# Side-chain preferences of a minibinder against a bacterial parvulin-like PPIase

The target was a bacterial parvulin-like peptidyl-prolyl isomerase (PPIase): MADQVGAAHILLMYAGSARSTATRSKEEALQQIKDMKTEIDNGADFGELAQQHSDCPSGASGGDLGTFGRGQMVPEFEQAAFSMEVGATSDVVETDFGYHLIQRTA

The starting design was a 76-residue minibinder: SHNHGHGYYILEAMLFMLEKYREYLRLRMSREERIRKIRRDAIRHLMEKGLSRREAERIIRQAMRIFRPWVEAAER

The two are predicted to dock like this:
Amino acid sequence: MADQVGAAHILLMYAGSARSTATRSKEEALQQIKDMKTEIDNGADFGELAQQHSDCPSGASGGDLGTFGRGQMVPEFEQAAFSMEVGATSDVVETDFGYHLIQRTA
Amino acid sequence: SHNHGHGYYILEAMLFMLEKYREYLRLRMSREERIRKIRRDAIRHLMEKGLSRREAERIIRQAMRIFRPWVEAAER
Repeated sequence: MADQVGAAHILLMYAGSARSTATRSKEEALQQIKDMKTEIDNGADFGELAQQHSDCPSGASGGDLGTFGRGQMVPEFEQAAFSMEVGATSDVVETDFGYHLIQRTA
Repeated sequence: SHNHGHGYYILEAMLFMLEKYREYLRLRMSREERIRKIRRDAIRHLMEKGLSRREAERIIRQAMRIFRPWVEAAER
């Protein structure tokens, strides 16, 4: 029984989010992450956008975070990752760190 | 903050490590020396947030698997 998922993410931080050095405003980050979601829905490669834009070190690996069971992810991530089909990308998710897109990779 | 799940602390750790990487680039040390210092400081950081040493070490091991490739890419 598979209780594990693979996930990747793109993170855009904003001025004032947790541990942020970003200068973009919260409103700018939200618009930019929404634009990326639209690009992905139109065929853009999630991993390339992560490499180009993500504020998380995982961006260098296409946003890959590895595999997780329930209780091992940020709650917002867990809800999205376990409900999506493999290959799907979530709508925008907010955490203390900023705005995310999450892709289920396995 | 305290009582967040394991995955929150992986994200916290990776972002802390990024911050420290940028800070420690000013120091005269090799890549490996810098990474070792970042690892030690990140473990201490999580312990200050209330995690046991065992929990902090487990989380930092996972975060380091992601962080190290980022360092290699950033230094190419």

The site comprised a largely hydrophobic pocket around target H9, L65, F77 and F97, a neighbouring patch at C56 and P57, and a loop bearing the positively charged R19. Binder helix 1 supplied most of the interface, while helix 3 lay against target P57, S58, A60 and L65. All structures and binding outcomes described here were computed by a model, and none was measured.

## 1. M14->L

Binder M14, in helix 1, rested against target C56 and P57. With leucine in its place, the modelled interaction became much stronger, and this mutant became the running best. L14 touched the same residues, and binder Q62 gained a hydrogen bond to the target L65 backbone. The shorter, less flexible leucine probably fitted this patch more snugly.

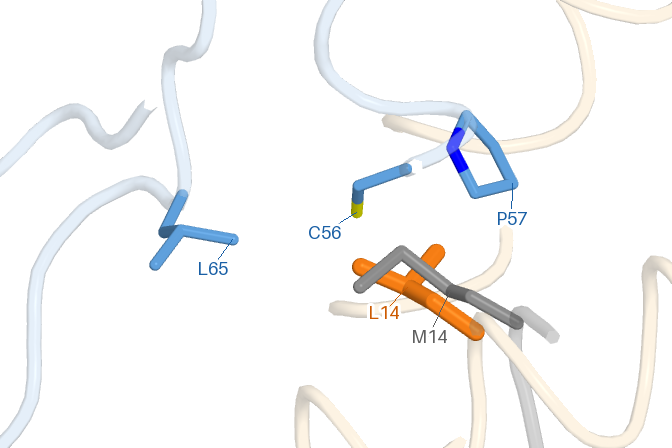
M14->L beside target C56, P57 and L65, with the old side chain in gray, the new one in orange and target residues in blue. Each close-up shows one of several predicted models, with close polar atoms joined by dashes; the description keeps to bonds found in a majority of the models.

## 2. N3->H and Q62->L

Binder N3, in a loop, had no lasting target contact, whereas Q62 in helix 3 hydrogen-bonded to the backbone of target L65 and T67. The modelled interaction weakened, and both mutations were dropped. H3 reached target P75 and hydrogen-bonded to E76, but L62 disengaged. Leucine's side chain cannot form hydrogen bonds, a loss that may have outweighed the loop's gains.

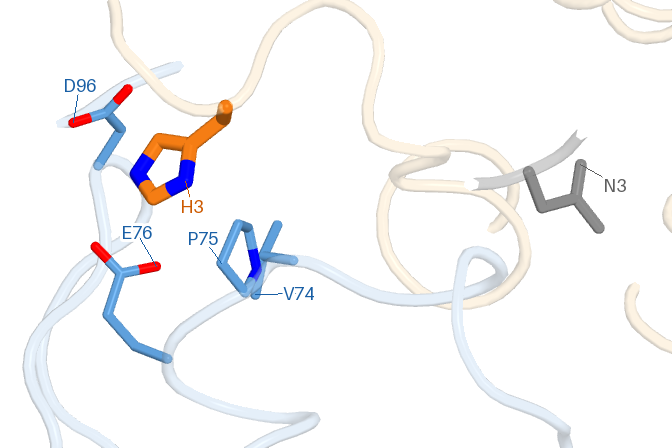
N3->H near target V74, P75, E76 and D96, with the old binder laid onto the new pose.

## 3. L11->Y

Binder L11, in helix 1, occupied the pocket formed by target H9, L65, F77 and F97. Tyrosine gave a weaker modelled interaction, so leucine stayed. Y11 reached target H100 but lost F77. Its hydroxyl may have been costly to bury in these mostly nonpolar surroundings.

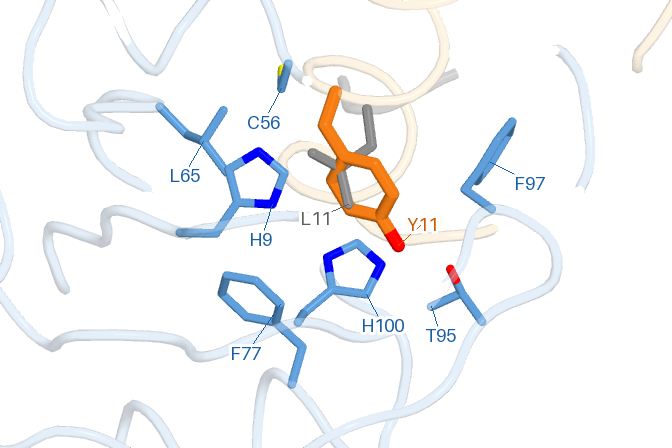
L11->Y among target H9, L65, F77, F97 and H100.

## 4. L11->F

The same pocket leucine was next replaced by phenylalanine. The modelled interaction was about as strong as before, and the running best stood. F11 kept leucine's partners and added target V74 and H100, while binder L14 lost target C56 and binder R22 lost its hydrogen bond to target T21. The pocket apparently accepted a ring, which points to the hydroxyl as tyrosine's liability.

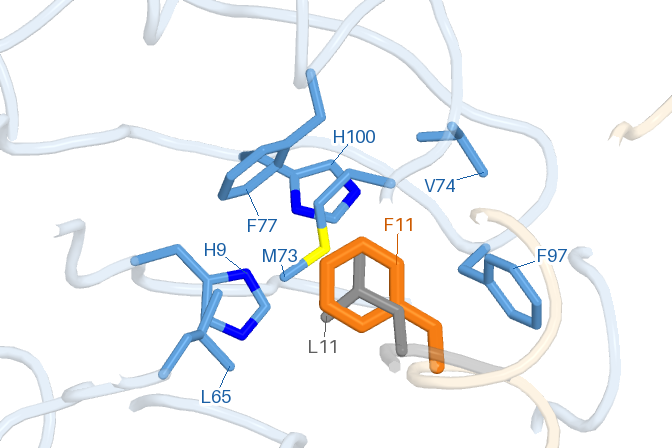
L11->F among target H9, L65, V74, F77, F97 and H100.

## 5. L11->Y and R22->L

Tyrosine again replaced the pocket leucine, and leucine replaced binder R22, the helix 1 residue hydrogen-bonded to target T21. This mutant was much weaker in its modelled interaction and was set aside. Y11 contacted the pocket broadly, while L22 found no stable partner. The hydroxyl may again have hurt, but the contacts do not explain the larger decline, since the phenylalanine mutant had also lost the T21 bond.

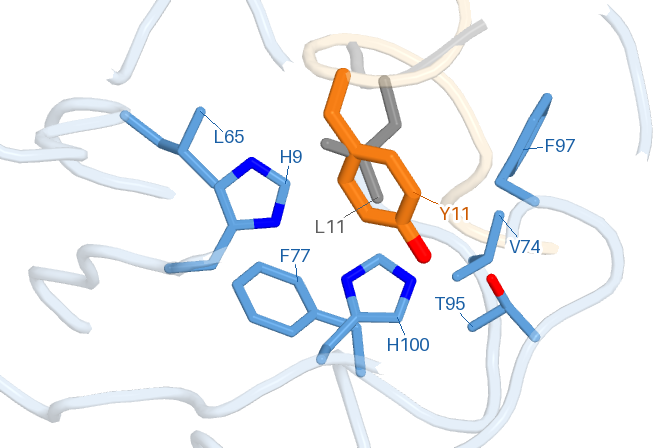
L11->Y surrounded by target H9, L65, V74, F77, F97 and H100.

## 6. P69->A

Binder P69, in helix 3, only grazed target A60 and S61. Alanine left the modelled interaction essentially unchanged and was not adopted. A69 was equally peripheral, suggesting that this position contributed little.

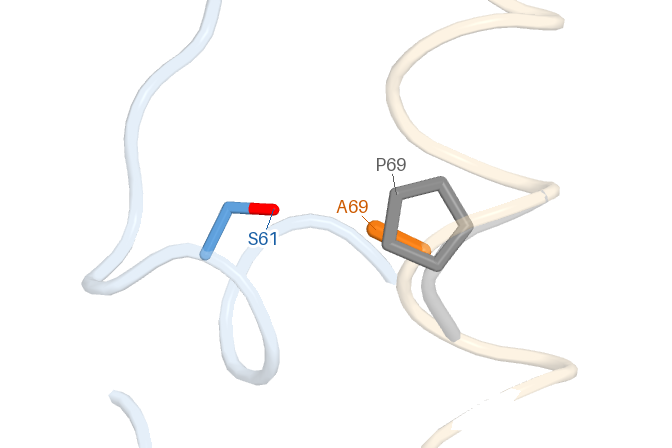
P69->A next to target S61.

## 7. G7->R and R58->I

Binder G7 in helix 1 brushed target V74, and R58 in helix 3 made no consistent contact. The modelled interaction held about level, leaving the running best in place. R7 skimmed target G71, Q72 and M73, and I58 remained unengaged. Neither side chain seemed involved enough to matter.

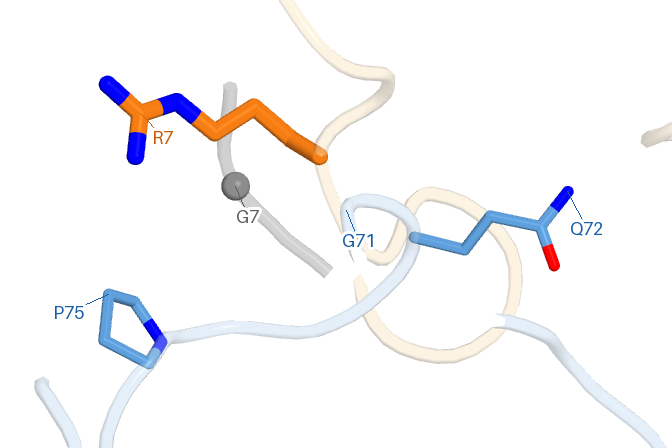
G7->R near target G71, Q72 and P75, with the old binder superimposed on the new pose.

## 8. L15->K

Binder L15, in helix 1, lay against target L11 and F97. Lysine made the modelled interaction far weaker and was discarded. The mutant could not be placed reliably on the target, so its contacts were uncertain. A plausible cause was the cost of pressing a charge against hydrophobic side chains.

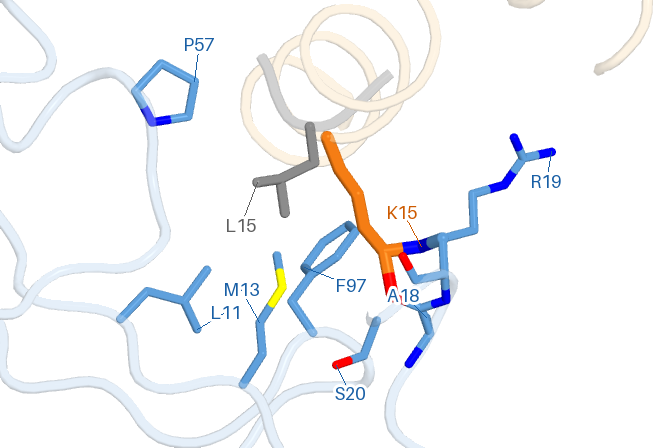
L15->K with target L11, M13, R19 and F97.

## 9. N3->M, I10->V and L15->Y

Binder N3 had no regular partner, I10 in helix 1 touched target F68 and M73, and L15 touched target L11 and F97. Together, the mutations greatly weakened the modelled interaction, and none was kept. Neither M3 nor V10 held a contact. Y15 met target M13, R19 and P57 and hydrogen-bonded to the D55 and C56 backbone, while binder L14 lost its hold on target C56 and P57. Tyrosine may have displaced its neighbour, although the shorter valine could also have contributed.

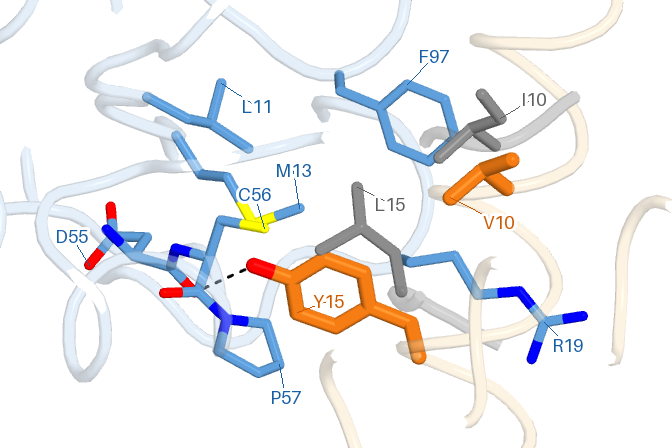
L15->Y and I10->V with target M13, R19, D55, C56, P57 and F97.

## 10. L14->Y

Binder L14 covered target C56 and P57. With tyrosine there, the modelled interaction became much weaker, and leucine was retained. Y14 exchanged target P57 for L65, binder Q62 lost its bond to the L65 backbone, and binder W70 lost target A60. The ring was probably too bulky to let helix 3 settle alongside it.

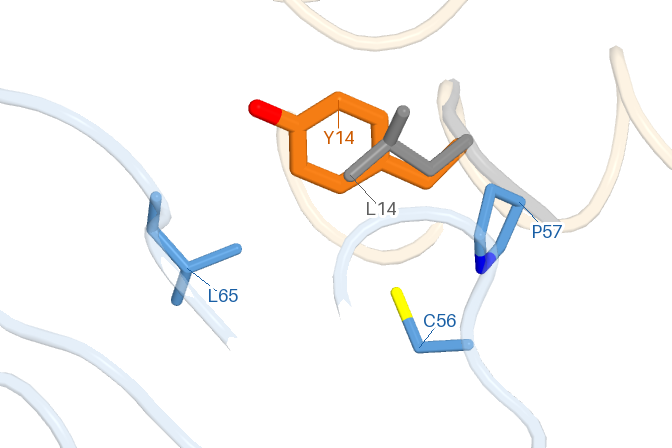
L14->Y beside target C56, P57 and L65.

## 11. L11->M, F16->E and W70->A

Binder L11 sat in the pocket, F16 in helix 1 leaned on target R19, and W70 in helix 3 covered target P57 and A60. A far weaker modelled interaction resulted, and the running best was unchanged. M11 traded target L65 for H100, E16 formed a salt bridge with target R19, and A70 reached only P57. Hydrogen bonds to target T21 and R19 disappeared elsewhere. The new salt bridge apparently could not offset the reduced packing, though no single mutation could be blamed.

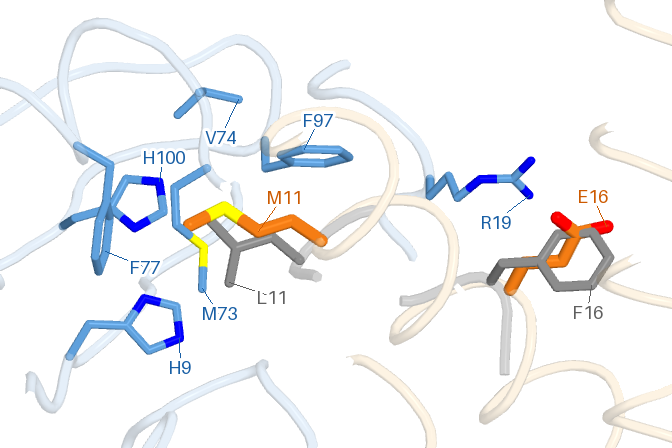
L11->M and F16->E with target H9, R19, F77, F97 and H100.

## 12. E12->R, L15->M and E19->R

In binder helix 1, E12 and E19 formed salt bridges with target R19, and L15 between them touched target L11 and F97. The modelled interaction weakened sharply, so the mutant was dropped. Both bridges vanished, and binder R12 brought a positive charge close to target R19. M15 contacted target M13, R19, C56 and F97. Charge repulsion was a likely cause, although methionine's effect was not isolated.

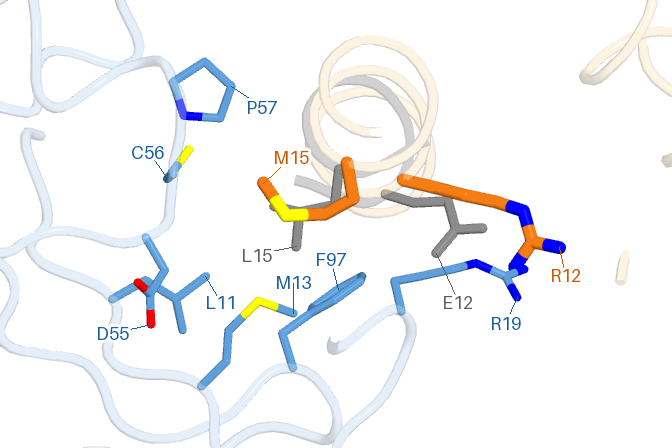
L15->M and E12->R with target M13, R19, C56 and F97.

## 13. W70->Y

Binder W70 lay over target P57 and A60. Tyrosine made no appreciable difference to the modelled interaction, and tryptophan stayed. Y70 kept the same partners, suggesting that a smaller aromatic side chain could cover this surface adequately.

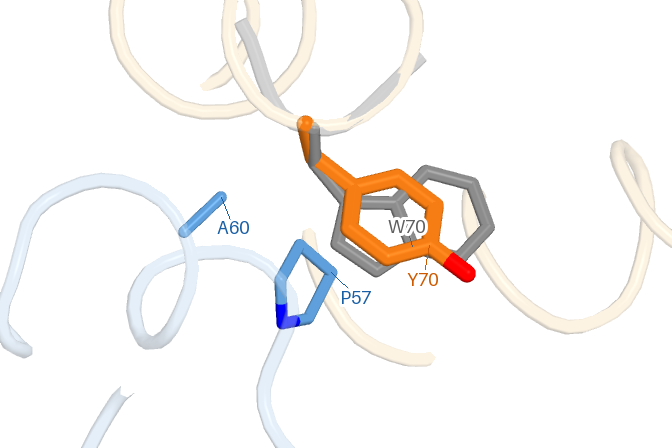
W70->Y against target P57 and A60.

## 14. I10->L, L11->I and E12->P

Binder I10 touched target F68 and M73, binder L11 filled the pocket, and E12 paired with target R19. The modelled interaction grew stronger, and all three mutations entered the running best. L10 contacted target L65 and M73, I11 kept H9, L65 and F77, and P12 met F97 without the salt bridge. A better hydrophobic fit may have compensated for the lost charge pair, but the credit could not be divided among the mutations.

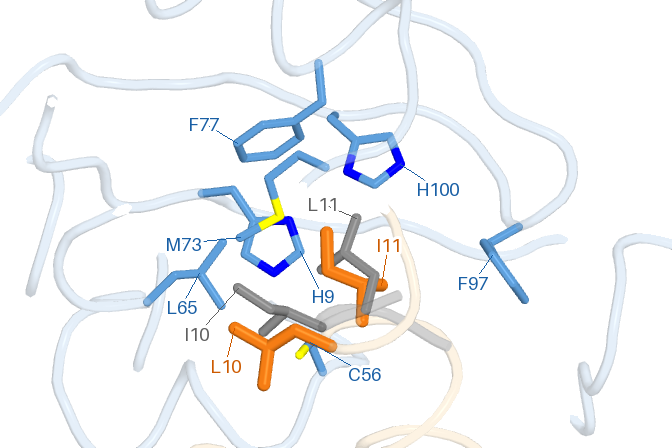
L11->I and I10->L among target H9, L65, M73, F77 and F97.

## 15. L14->F, E19->K and F67->P

Binder L14 touched target C56 and P57, E19 paired with target R19, and F67 in helix 3 also rested on P57. The modelled interaction was much weaker, and none of the mutations was carried forward. No dependable bound arrangement emerged. Crowding at position 14, repulsion from target R19 and a proline disrupting helix 3 were all possible causes.

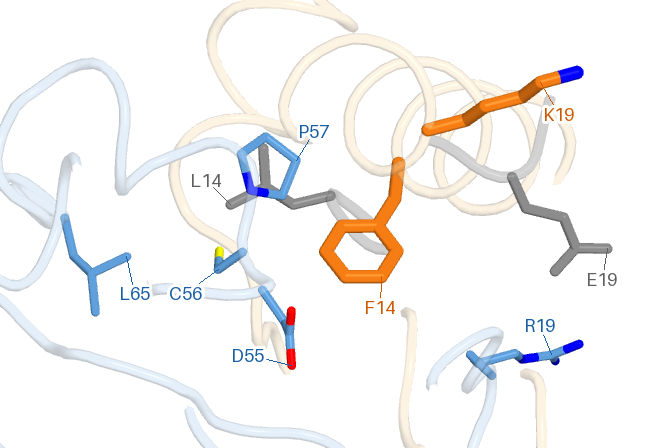
L14->F and E19->K with target R19, C56, P57 and L65.

## 16. P12->E and Q62->H

Binder P12 touched target F97, and Q62 hydrogen-bonded to the target L65 backbone. These mutations strengthened the modelled interaction, giving a new running best. The restored E12 regained its salt bridge with target R19 while still touching F97. H62 kept the backbone bond and added packing against target F68, and binder Y8 shifted from target M73, V74 and P75 to D96 and F97. Both new side chains combined a polar interaction with packing, and either could have accounted for the gain.

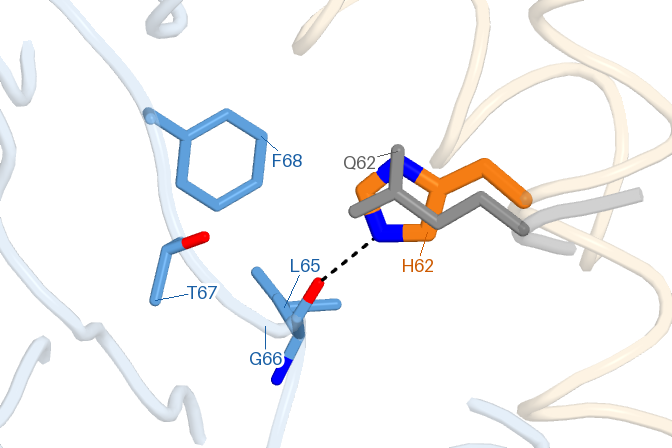
Q62->H beside target L65, G66, T67 and F68.

## 17. Y8->S and F67->W

Binder Y8, in helix 1, lay against target D96 and F97 and hydrogen-bonded to D96, while F67 touched target P57. The modelled interaction became far weaker, and the running best stood. S8 made only a backbone hydrogen bond with target Q72, whereas W67 remained on P57. Losing the tyrosine's contacts seemed the likelier cause, though tryptophan's bulk could not be excluded.

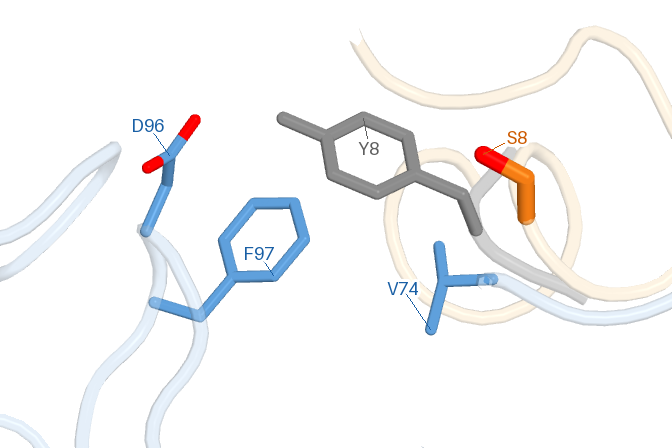
Y8->S near target V74, D96 and F97.

## The best design and what the predictions favored

The best design overall was mutant 16: SHNHGHGYYLIEALLFMLEKYREYLRLRMSREERIRKIRRDAIRHLMEKGLSRREAERIIRHAMRIFRPWVEAAER

It differed from the start by I10->L, L11->I, M14->L and Q62->H. Its modelled interaction was much stronger than that of the starting design, and its interface was predicted with confidence.

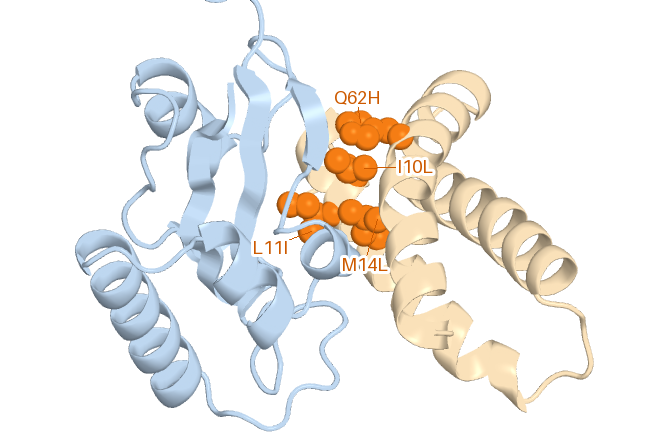
The final complex, with the target in pale blue, the binder in pale orange and the side chains that differ from the start as orange spheres.

The predictions favored medium-sized aliphatic side chains along binder helix 1. The clearest case was leucine at position 14, against target C56 and P57. Leucine at 15 suited target L11 and F97, while leucine at 10 and isoleucine at 11 were supported only as part of a combination. The pocket also tolerated phenylalanine at 11.

Around this core, the favored design placed glutamates at 12 and 19 beside target R19, tyrosine at 8 on target D96 and F97, a hydrogen-bonding histidine at 62 by the target L65 backbone, and aromatic residues at 67 and 70 over target P57. These preferences rested mostly on combined mutations. Binder positions 7, 58 and 69 tolerated the changes tried.

The predictions argued directly against tyrosine at binder positions 11 or 14 and lysine at 15. Less directly, they disfavored positive charge facing target R19, small side chains at binder positions 8 and 70, and proline at 67.